Designing an antibody Fv against a Flavobacterium DUF1493 family protein

Target sequence: MPLSLGLRDEENERINNQLKKLISLVFVPDGWSDTTADEDLSQIGLSLGKLKGITPDELNNHLKDTGLDWANIELFADFMAELSQKQEFENLKPKAVSLYSFIQMGSKMFSFDITSKIARLKQ

Starting heavy and light chains, each numbered sequentially: VH: QITLKESGPTLVKPTQTLTLTCSFSGFSLTTSRIGVGWIRQPPGKALEWLALIDSNDDKYHTTSLKTRLTISKDTSKNQVVLTMTNMDPVDTATYYCAREKYIISILEWILGIWGQGTTVTVSS VL: ELVLTQPPSVSAAPGQKVTISCSGSSSKVEKLSISWYQQLPGTAPKLLIYDNDQRLSGIPDRFSGSKSGTSATLGITGLQTGDEADYYCGTWDRSVEETVFGGGTELTVL

A model of the two together, with the target as the first chain:
């Protein structure tokens, strides 16, 4: 039985679109706004400030308890990985690695994509 | 703010080796998941990607030209060098260098900012 | 070997809409992201869109991208004469570790 996070398909689709938008904002050097990021993060009970202070285990449990499916948990890890390129957010790198590992253990499925993402992030 | 500029010979004879240098500013190859790629465009024809070197010194070459291409970098000088052996008139093109970034969420290299290009003619 | 096929040319009047297709020769394109580049006459290419539909900062929202299956589309609304250019799709084919470009599409605004 998958470790389904319990959100309806419609809610997961909305979160998916929001996470893709967040990732695109991190990619654009001058398009980033902490206020915009915090607004989007607040819909899943987080903020940039919370991300800096949260432990990997607390983050993993929060996302599980919020009801995100595995695809959205991976997109969140992707967001953290991209954000960790910014000097202010470098401490998110090990948290993103932890979340990728959490996905593989929790879904009980090996992913070449996730393995590749971990390798690239550690470079 | 980020700029790249290609330099090298504008005329090369068949069989000679072409050496092109990309000099860039506004970024460094010490930054993870950044690279410099080379692309060419024959007159009136499509873009053709040639090679990429990244900050980790990993190198990638288009399969069709792999045996003719060498790419290297000098991080302290902010330069990347492309060498192409055994030039032929069909290699006449404008050669561009470009900053590439690896996007983790899609596991792909994306060409962002391009230099102005340098035209190389291969003729006897 | 992956091939990205584009129409050689498209045209429309100022103010109208045009679409440019990019069709992949292999099902692997379903899992790859498509980027779009604009090359104005006499200039270097400029990245407009990456990851199928993500516009770069500063690109007007009348430029849009989408992808379905192995085919991607660049849409341009409110055409202006300054949009006359060659347009290329491209992707990083991670299976062979190289970038592949489409053949390019010449847009004429009549």
């Amino acid at each position: 039985m998958p470790l389904s996070l319990g959100l309806r398909d419609e809610e997961n689709e909305r979160i998916n679109n929001q996470l893709k938008k967040l990732i695109s904002l991190v990619f654009v050097p001058d398009g980033w706004s902490d206020t915009t990021a915090d607004e989007d993060l607040s819909q899943i009970g987080l903020s940039l400030g919370k991300l800096k202070g949260i432990t990997p285990d607390e983050l993993n449990n929060h996302l599980k308890d919020t009801g995100l499916d595995w695809a959205n948990i991976e997109l969140f890890a992707d967001f953290m990985a991209e954000l960790s390129q910014k000097q202010e957010f470098e401490n998110l790198k090990p948290k993103a690695v932890s979340l990728y590992s959490f996905i593989q253990m929790g879904s009980k499925m090996f992913s070449f994509d996730i393995t590749s993402k971990i390798a690239r992030l550690k470079q | 703010q980020i700029t790249l500029k290609e330099s090298g010979p504008t005329l090369v004879k068949p069989t000679q080796t072409l050496t092109l240098t990309c000099s860039f500013s506004g970024f460094s190859l010490t930054t993870s998941r950044i690279g410099v790629g080379w692309i060419r465009q024959p007159p009136g024809k499509a873009l053709e990607w040639l090679a990429l070197i990244d900050s980790n010194d990993d190198k990638y070459h288009t399969t069709s030209l792999k045996t003719r291409l060498t790419i290297s970098k000098d991080t302290s000088k902010n330069q990347v060098v492309l060498t192409m052996t055994n030039m032929d008139p069909v290699d006449t093109a404008t050669y561009y260098c470009a900053r590439e970034k690896y996007i983790i969420s899609i596991l792909e290299w994306i060409l962002g900012i391009w230099g102005q290009g340098t035209t190389v003619t291969v003729s006897s | 070997e992956l091939v990205l096929t584009q129409p050689p040319s498209v045209s429309a009047a100022p103010g109208q809409k045009v679409t440019i297709s990019c069709s992949g020769s292999s099902s692997k394109v379903e899992k790859l992201s498509i980027s779009w580049y604009q090359q104005l006459p006499g200039t270097a290419p400029k990245l407009l869109i990456y990851d199928n539909d993500q516009r770069l900062s500063g690109i007007p929202d009348r430029f849009s991208g989408s992808k379905s299956g192995t085919s991607a589309t660049l849409g341009i609304t409110g055409l202006q004469t300054g949009d006359e250019a060659d347009y290329y799709c491209g992707t990083w084919d991670r299976s062979v570790e190289e970038t592949v470009f489409g053949g390019g599409t010449e847009l004429t605004v009549l």

All structures and outcomes here are computed predictions, with no binding measured.

1. Q: Heavy Ser32 makes a backbone hydrogen bond to target Gln85, while light Glu30 has no lasting contact. What comes of proline in place of Ser32 and alanine in place of Glu30? A: The modelled interaction holds about level, so the starting design remains the incumbent, the best so far. Proline only grazes target Gln85 and Gln123, but heavy Ile110 now meets target Phe27, perhaps offsetting the lost bond.

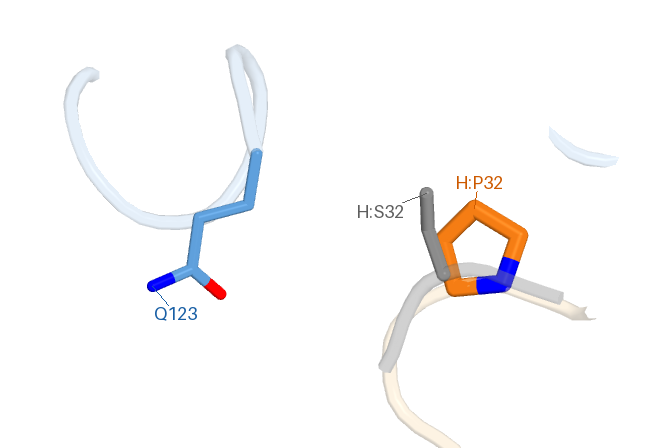
Proline (orange) in place of heavy Ser32 (gray), with target Gln123 (blue). Here and below, any dashes link polar atoms that lie close in one sampled model; the text counts only contacts that most of the models share.

2. Q: Heavy Ser105 rests against target Ile23 and Asp78, and heavy Gly112 has no regular partner. What about arginine in place of Ser105 and valine in place of Gly112? A: The modelled interaction gets stronger, and both substitutions are kept. Arginine lies against target Leu75 and Asp78, with a backbone hydrogen bond to Lys117, while valine reaches target Pro29. Heavy Lys101 gains a salt bridge to target Glu82, and light Tyr50 a hydrogen bond to target Ser24. Positive charge near an aspartate and added nonpolar contact could each contribute.

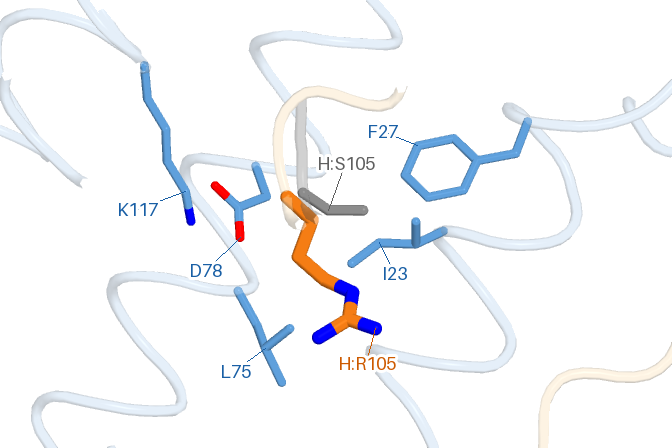
Arginine in place of heavy Ser105, with target Leu75, Asp78 and Lys117.

3. Q: Heavy Ile103 and light Tyr50 both touch target Phe27, and the tyrosine bonds to target Ser24. How do phenylalanine in place of Ile103 and lysine in place of Tyr50 fare? A: The modelled interaction gets far weaker, and the incumbent stays. No reliable binding arrangement emerges, so disturbed packing around target Phe27 is only a guess.

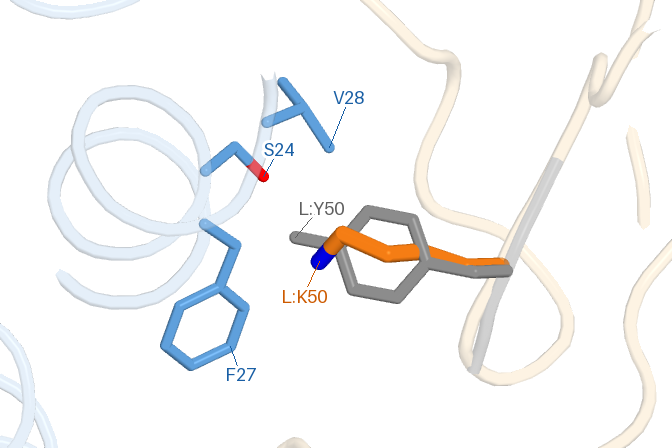
Lysine in place of light Tyr50, overlaid on the incumbent's pose, with target Ser24, Phe27 and Val28.

4. Q: Heavy Leu107 contacts target Asp113, Ser116 and Lys117. Light Tyr50 and Gln54 bond to target Ser24, and light Ser57 skims target Val28 and Asp30. What follows from glutamate in place of Leu107, phenylalanine in place of Tyr50, tryptophan in place of Gln54 and isoleucine in place of Ser57? A: A much weaker modelled interaction, so none is kept. The antibody's placement is too uncertain to read contacts or blame any single substitution.

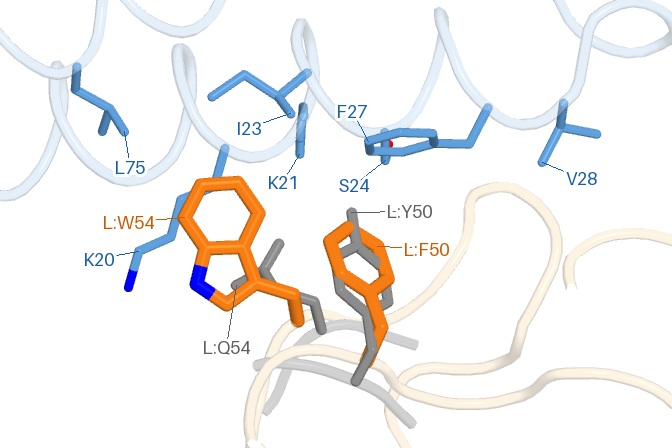
Tryptophan in place of light Gln54 and phenylalanine in place of light Tyr50, with target Lys20, Ser24 and Phe27.

5. Q: Heavy Ile104 meets target Glu82, Lys117 and Arg120, heavy Arg105 meets target Leu75 and Asp78, heavy Val112 touches target Pro29, and light Tyr50 spans target Ser24 and Phe27. What about arginine in place of Ile104, valine in place of Arg105, phenylalanine in place of Val112 and isoleucine in place of Tyr50? A: The incumbent stands, as the modelled interaction weakens sharply. Without a trustworthy structure, the cause stays open.

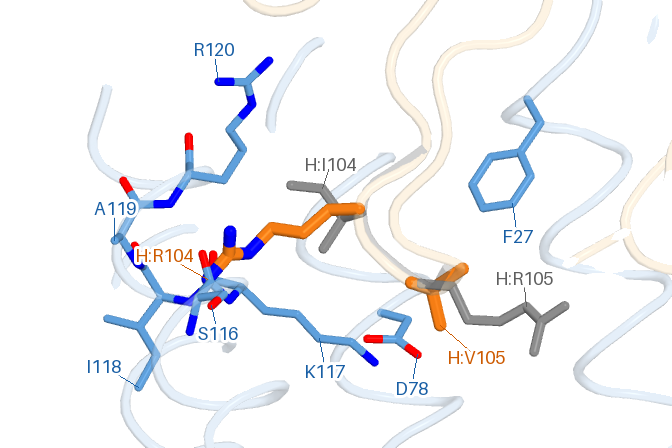
Arginine in place of heavy Ile104 and valine in place of heavy Arg105, overlaid on the incumbent's pose, with target Asp78, Lys117 and Arg120.

6. Q: Heavy Leu107 lies against target Asp113, Ser116 and Lys117. What does serine in place of Leu107 do? A: It weakens the modelled interaction and is dropped. Serine holds no lasting contact. Heavy Ile104 trades packing against target Glu82 and Arg120 for Leu121, and heavy Ile110 reaches target Phe27. A small polar side chain probably cannot replace leucine's nonpolar bulk.

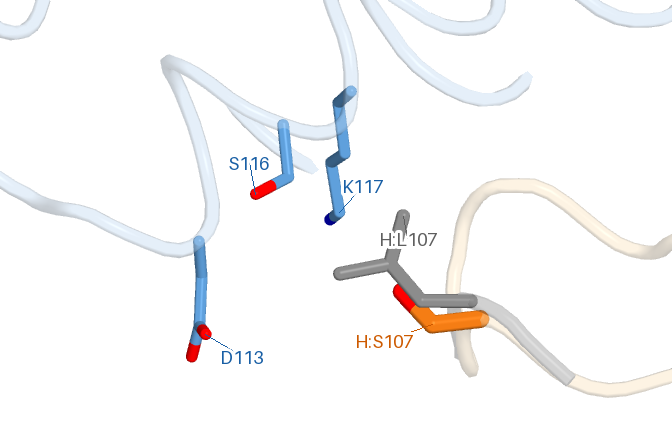
Serine in place of heavy Leu107, with target Asp113, Ser116 and Lys117.

7. Q: Heavy Lys101 touches target Phe27, forms a salt bridge with Glu82 and hydrogen-bonds to Gln85. How does histidine in place of Lys101 compare? A: The modelled interaction strengthens, giving a new incumbent. Histidine stays against target Phe27 and hydrogen-bonds to Glu82, while heavy Ser32 loses its bond to target Gln85. These contacts do not readily explain the gain.

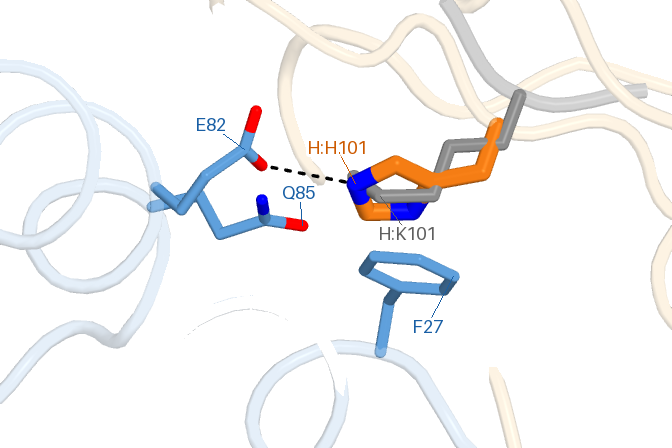
Histidine in place of heavy Lys101, with target Phe27, Glu82 and Gln85.

8. Q: Heavy Tyr60 just brushes target Arg120, as heavy Arg99 does target Phe27. What happens with proline in place of Tyr60 and glycine in place of Arg99? A: Little changes in the modelled interaction, and neither is kept. Both light touches vanish, and heavy Arg33 gains a hydrogen bond to target Ser84. The old side chains probably contribute little.

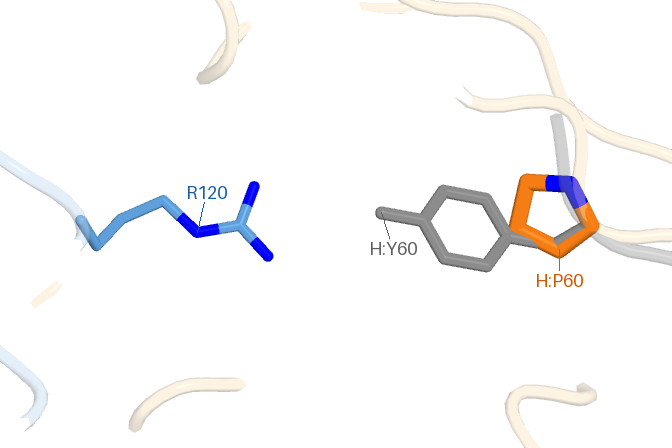
Proline in place of heavy Tyr60, with target Arg120.

9. Q: Heavy Asn56 grazes target Gln123, while light Tyr50 sits against target Ser24 and Phe27, hydrogen-bonding to the serine. What about glycine in place of Asn56 and phenylalanine in place of Tyr50? A: The modelled interaction becomes far weaker, and both are discarded. Phenylalanine preserves the packing but loses the hydrogen bond, and glycine has no stable contact. The missing tyrosine hydroxyl is the likely cause, although glycine may also loosen its loop.

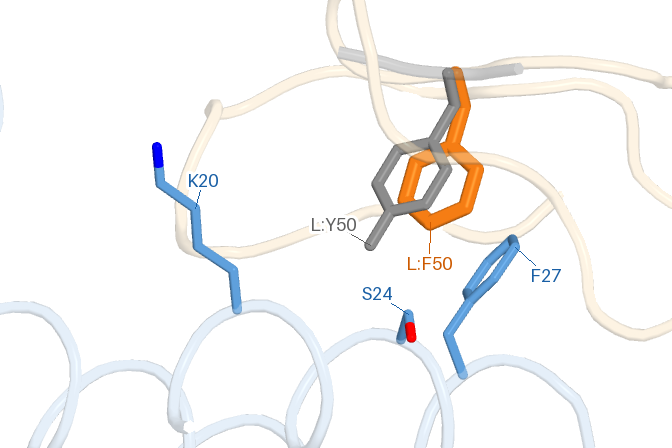
Phenylalanine in place of light Tyr50, with target Lys20, Ser24 and Phe27.

10. Q: Heavy Ile103 leans on target Phe27. Does leucine in place of Ile103 matter? A: The modelled interaction is about the same, leaving the incumbent in place. Leucine touches target Phe27 and Glu82, while light Tyr50 loses its packing against target Ser24. Nonpolar side chains of this size seem interchangeable here.

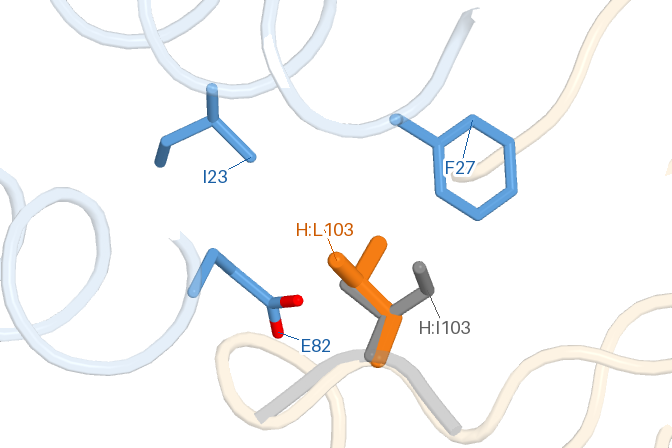
Leucine in place of heavy Ile103, with target Ile23, Phe27 and Glu82.

11. Q: Heavy His101 touches target Phe27 and bonds to Glu82, and heavy Ile113 contacts target Pro29. What comes of asparagine in place of His101 and leucine in place of Ile113? A: The modelled interaction hardly moves, and neither carries forward. Leucine keeps the proline contact, but asparagine only skims target Phe27 and Gln85, suggesting that histidine's hydrogen bond is dispensable.

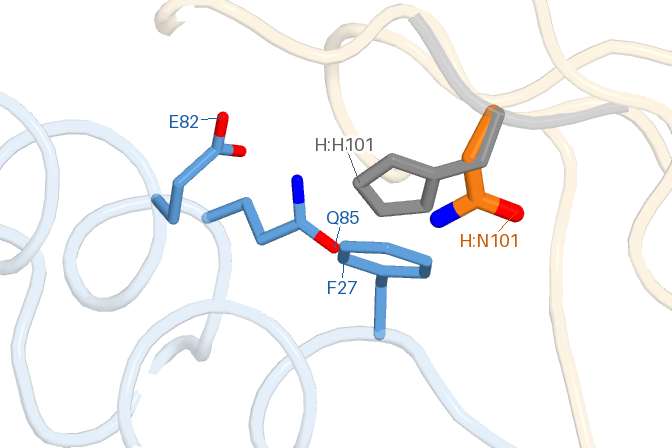
Asparagine in place of heavy His101, with target Phe27, Glu82 and Gln85.

12. Q: Heavy Asp58 and Ile110 lack consistent contacts, while heavy Ile103 and Ile113 touch target Phe27 and Pro29, respectively. What about glutamine in place of Asp58, valine in place of Ile103 and phenylalanine in place of both Ile110 and Ile113? A: With the modelled interaction roughly unchanged, the incumbent remains. Heavy Val103 and Phe113 keep the old partners, and heavy Phe110 reaches target Phe27. These positions appear to tolerate some variation in size.

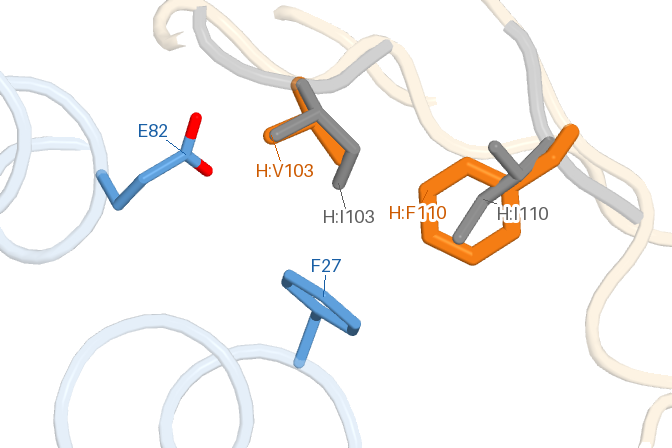
Valine in place of heavy Ile103 and phenylalanine in place of heavy Ile110, with target Phe27 and Glu82.

13. Q: Light Gln54 now rests against target Lys20. How does tyrosine in place of Gln54 fare? A: It makes the modelled interaction far weaker and is dropped. Tyrosine still touches the lysine, so the contacts leave the loss unexplained. A bulky, rigid ring may fit poorly here, consistent with the tryptophan of round 4.

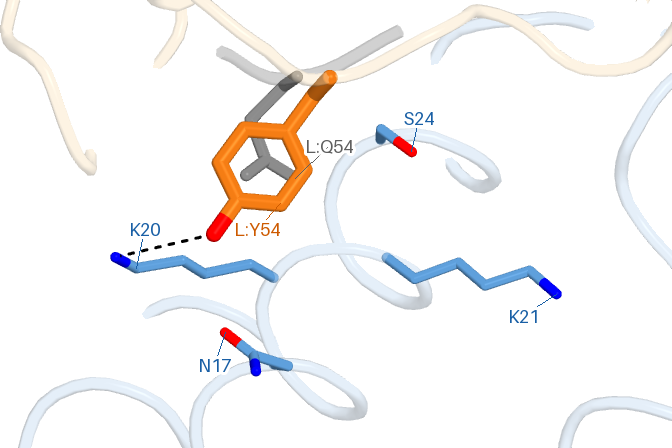
Tyrosine in place of light Gln54, with target Asn17, Lys20, Lys21 and Ser24.

14. Q: Heavy Asp54 forms a salt bridge with target Arg120, which heavy Tyr102 also touches. Heavy His101 and Ile103 meet target Phe27, the histidine also bonding to target Glu82. What follows from glutamate in place of Asp54, lysine in place of His101 and leucine in place of both Tyr102 and Ile103? A: The modelled interaction gets stronger, and all four enter the incumbent. The salt bridge and these residues' packing persist, while lysine bonds to the backbone of target Phe27 instead of to Glu82. Heavy Ser32 and Arg33 engage target Gln85, and heavy Asn56 bonds to target Gln123, though some packing elsewhere is lost. The added hydrogen bonds may help, but no single substitution can be credited.

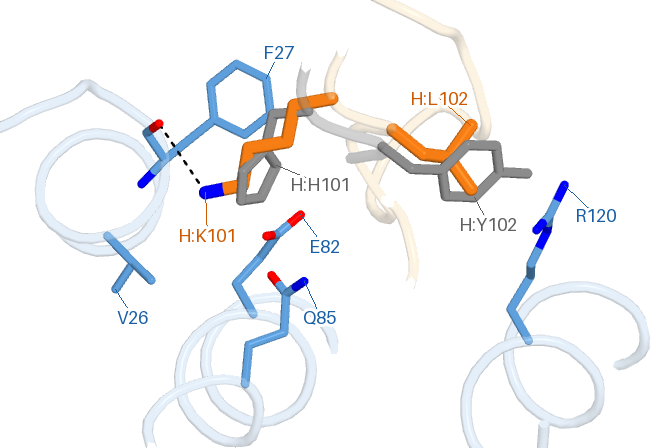
Lysine in place of heavy His101 and leucine in place of heavy Tyr102, with target Phe27, Glu82 and Arg120.

15. Q: Light Glu97 has no regular target contact. What does lysine in place of Glu97 do? A: The modelled interaction stays about level, and the incumbent holds. Lysine finds no partner either, so the reversed charge is probably too distant to matter.

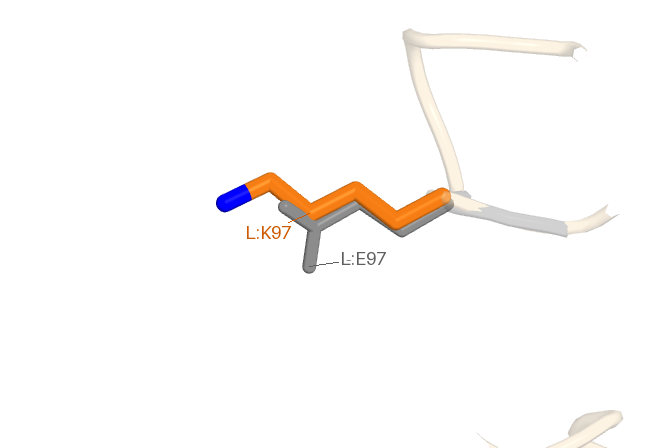
Lysine in place of light Glu97, with no target residue near enough to show.

The best design comes from round 14, and its modelled interaction is far stronger than the start's, with a confidently predicted interface. It carries heavy Glu54, Leu102, Leu103, Arg105 and Val112, with heavy Lys101 restored and the light chain unchanged.

Final sequences: VH: QITLKESGPTLVKPTQTLTLTCSFSGFSLTTSRIGVGWIRQPPGKALEWLALIESNDDKYHTTSLKTRLTISKDTSKNQVVLTMTNMDPVDTATYYCAREKLLIRILEWILVIWGQGTTVTVSS VL: ELVLTQPPSVSAAPGQKVTISCSGSSSKVEKLSISWYQQLPGTAPKLLIYDNDQRLSGIPDRFSGSKSGTSATLGITGLQTGDEADYYCGTWDRSVEETVFGGGTELTVL

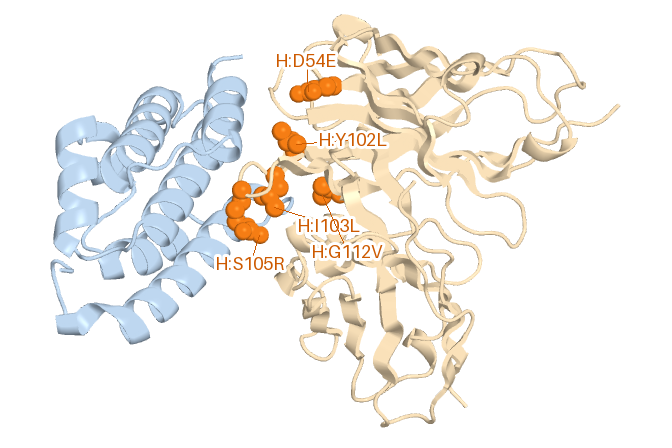
The final complex, with the target pale blue, the antibody pale orange and side chains that differ from the start as orange spheres.

The predictions favor nonpolar side chains around target Phe27 and Pro29, supplied by heavy positions 103, 110, 112 and 113, with lysine or histidine alongside at heavy 101. They also favor heavy Ile104 and Arg105 against the target helix bearing Asp78, leucine at heavy 107 beside target Lys117, and an acidic residue at heavy 54 facing target Arg120. On the light chain, they favor Tyr50, whose ring meets target Phe27 and whose hydroxyl can bond to target Ser24.

The predictions argue against serine at heavy 107, large aromatics at light 54 and replacing light Tyr50, although that tyrosine is only ever changed alongside other residues.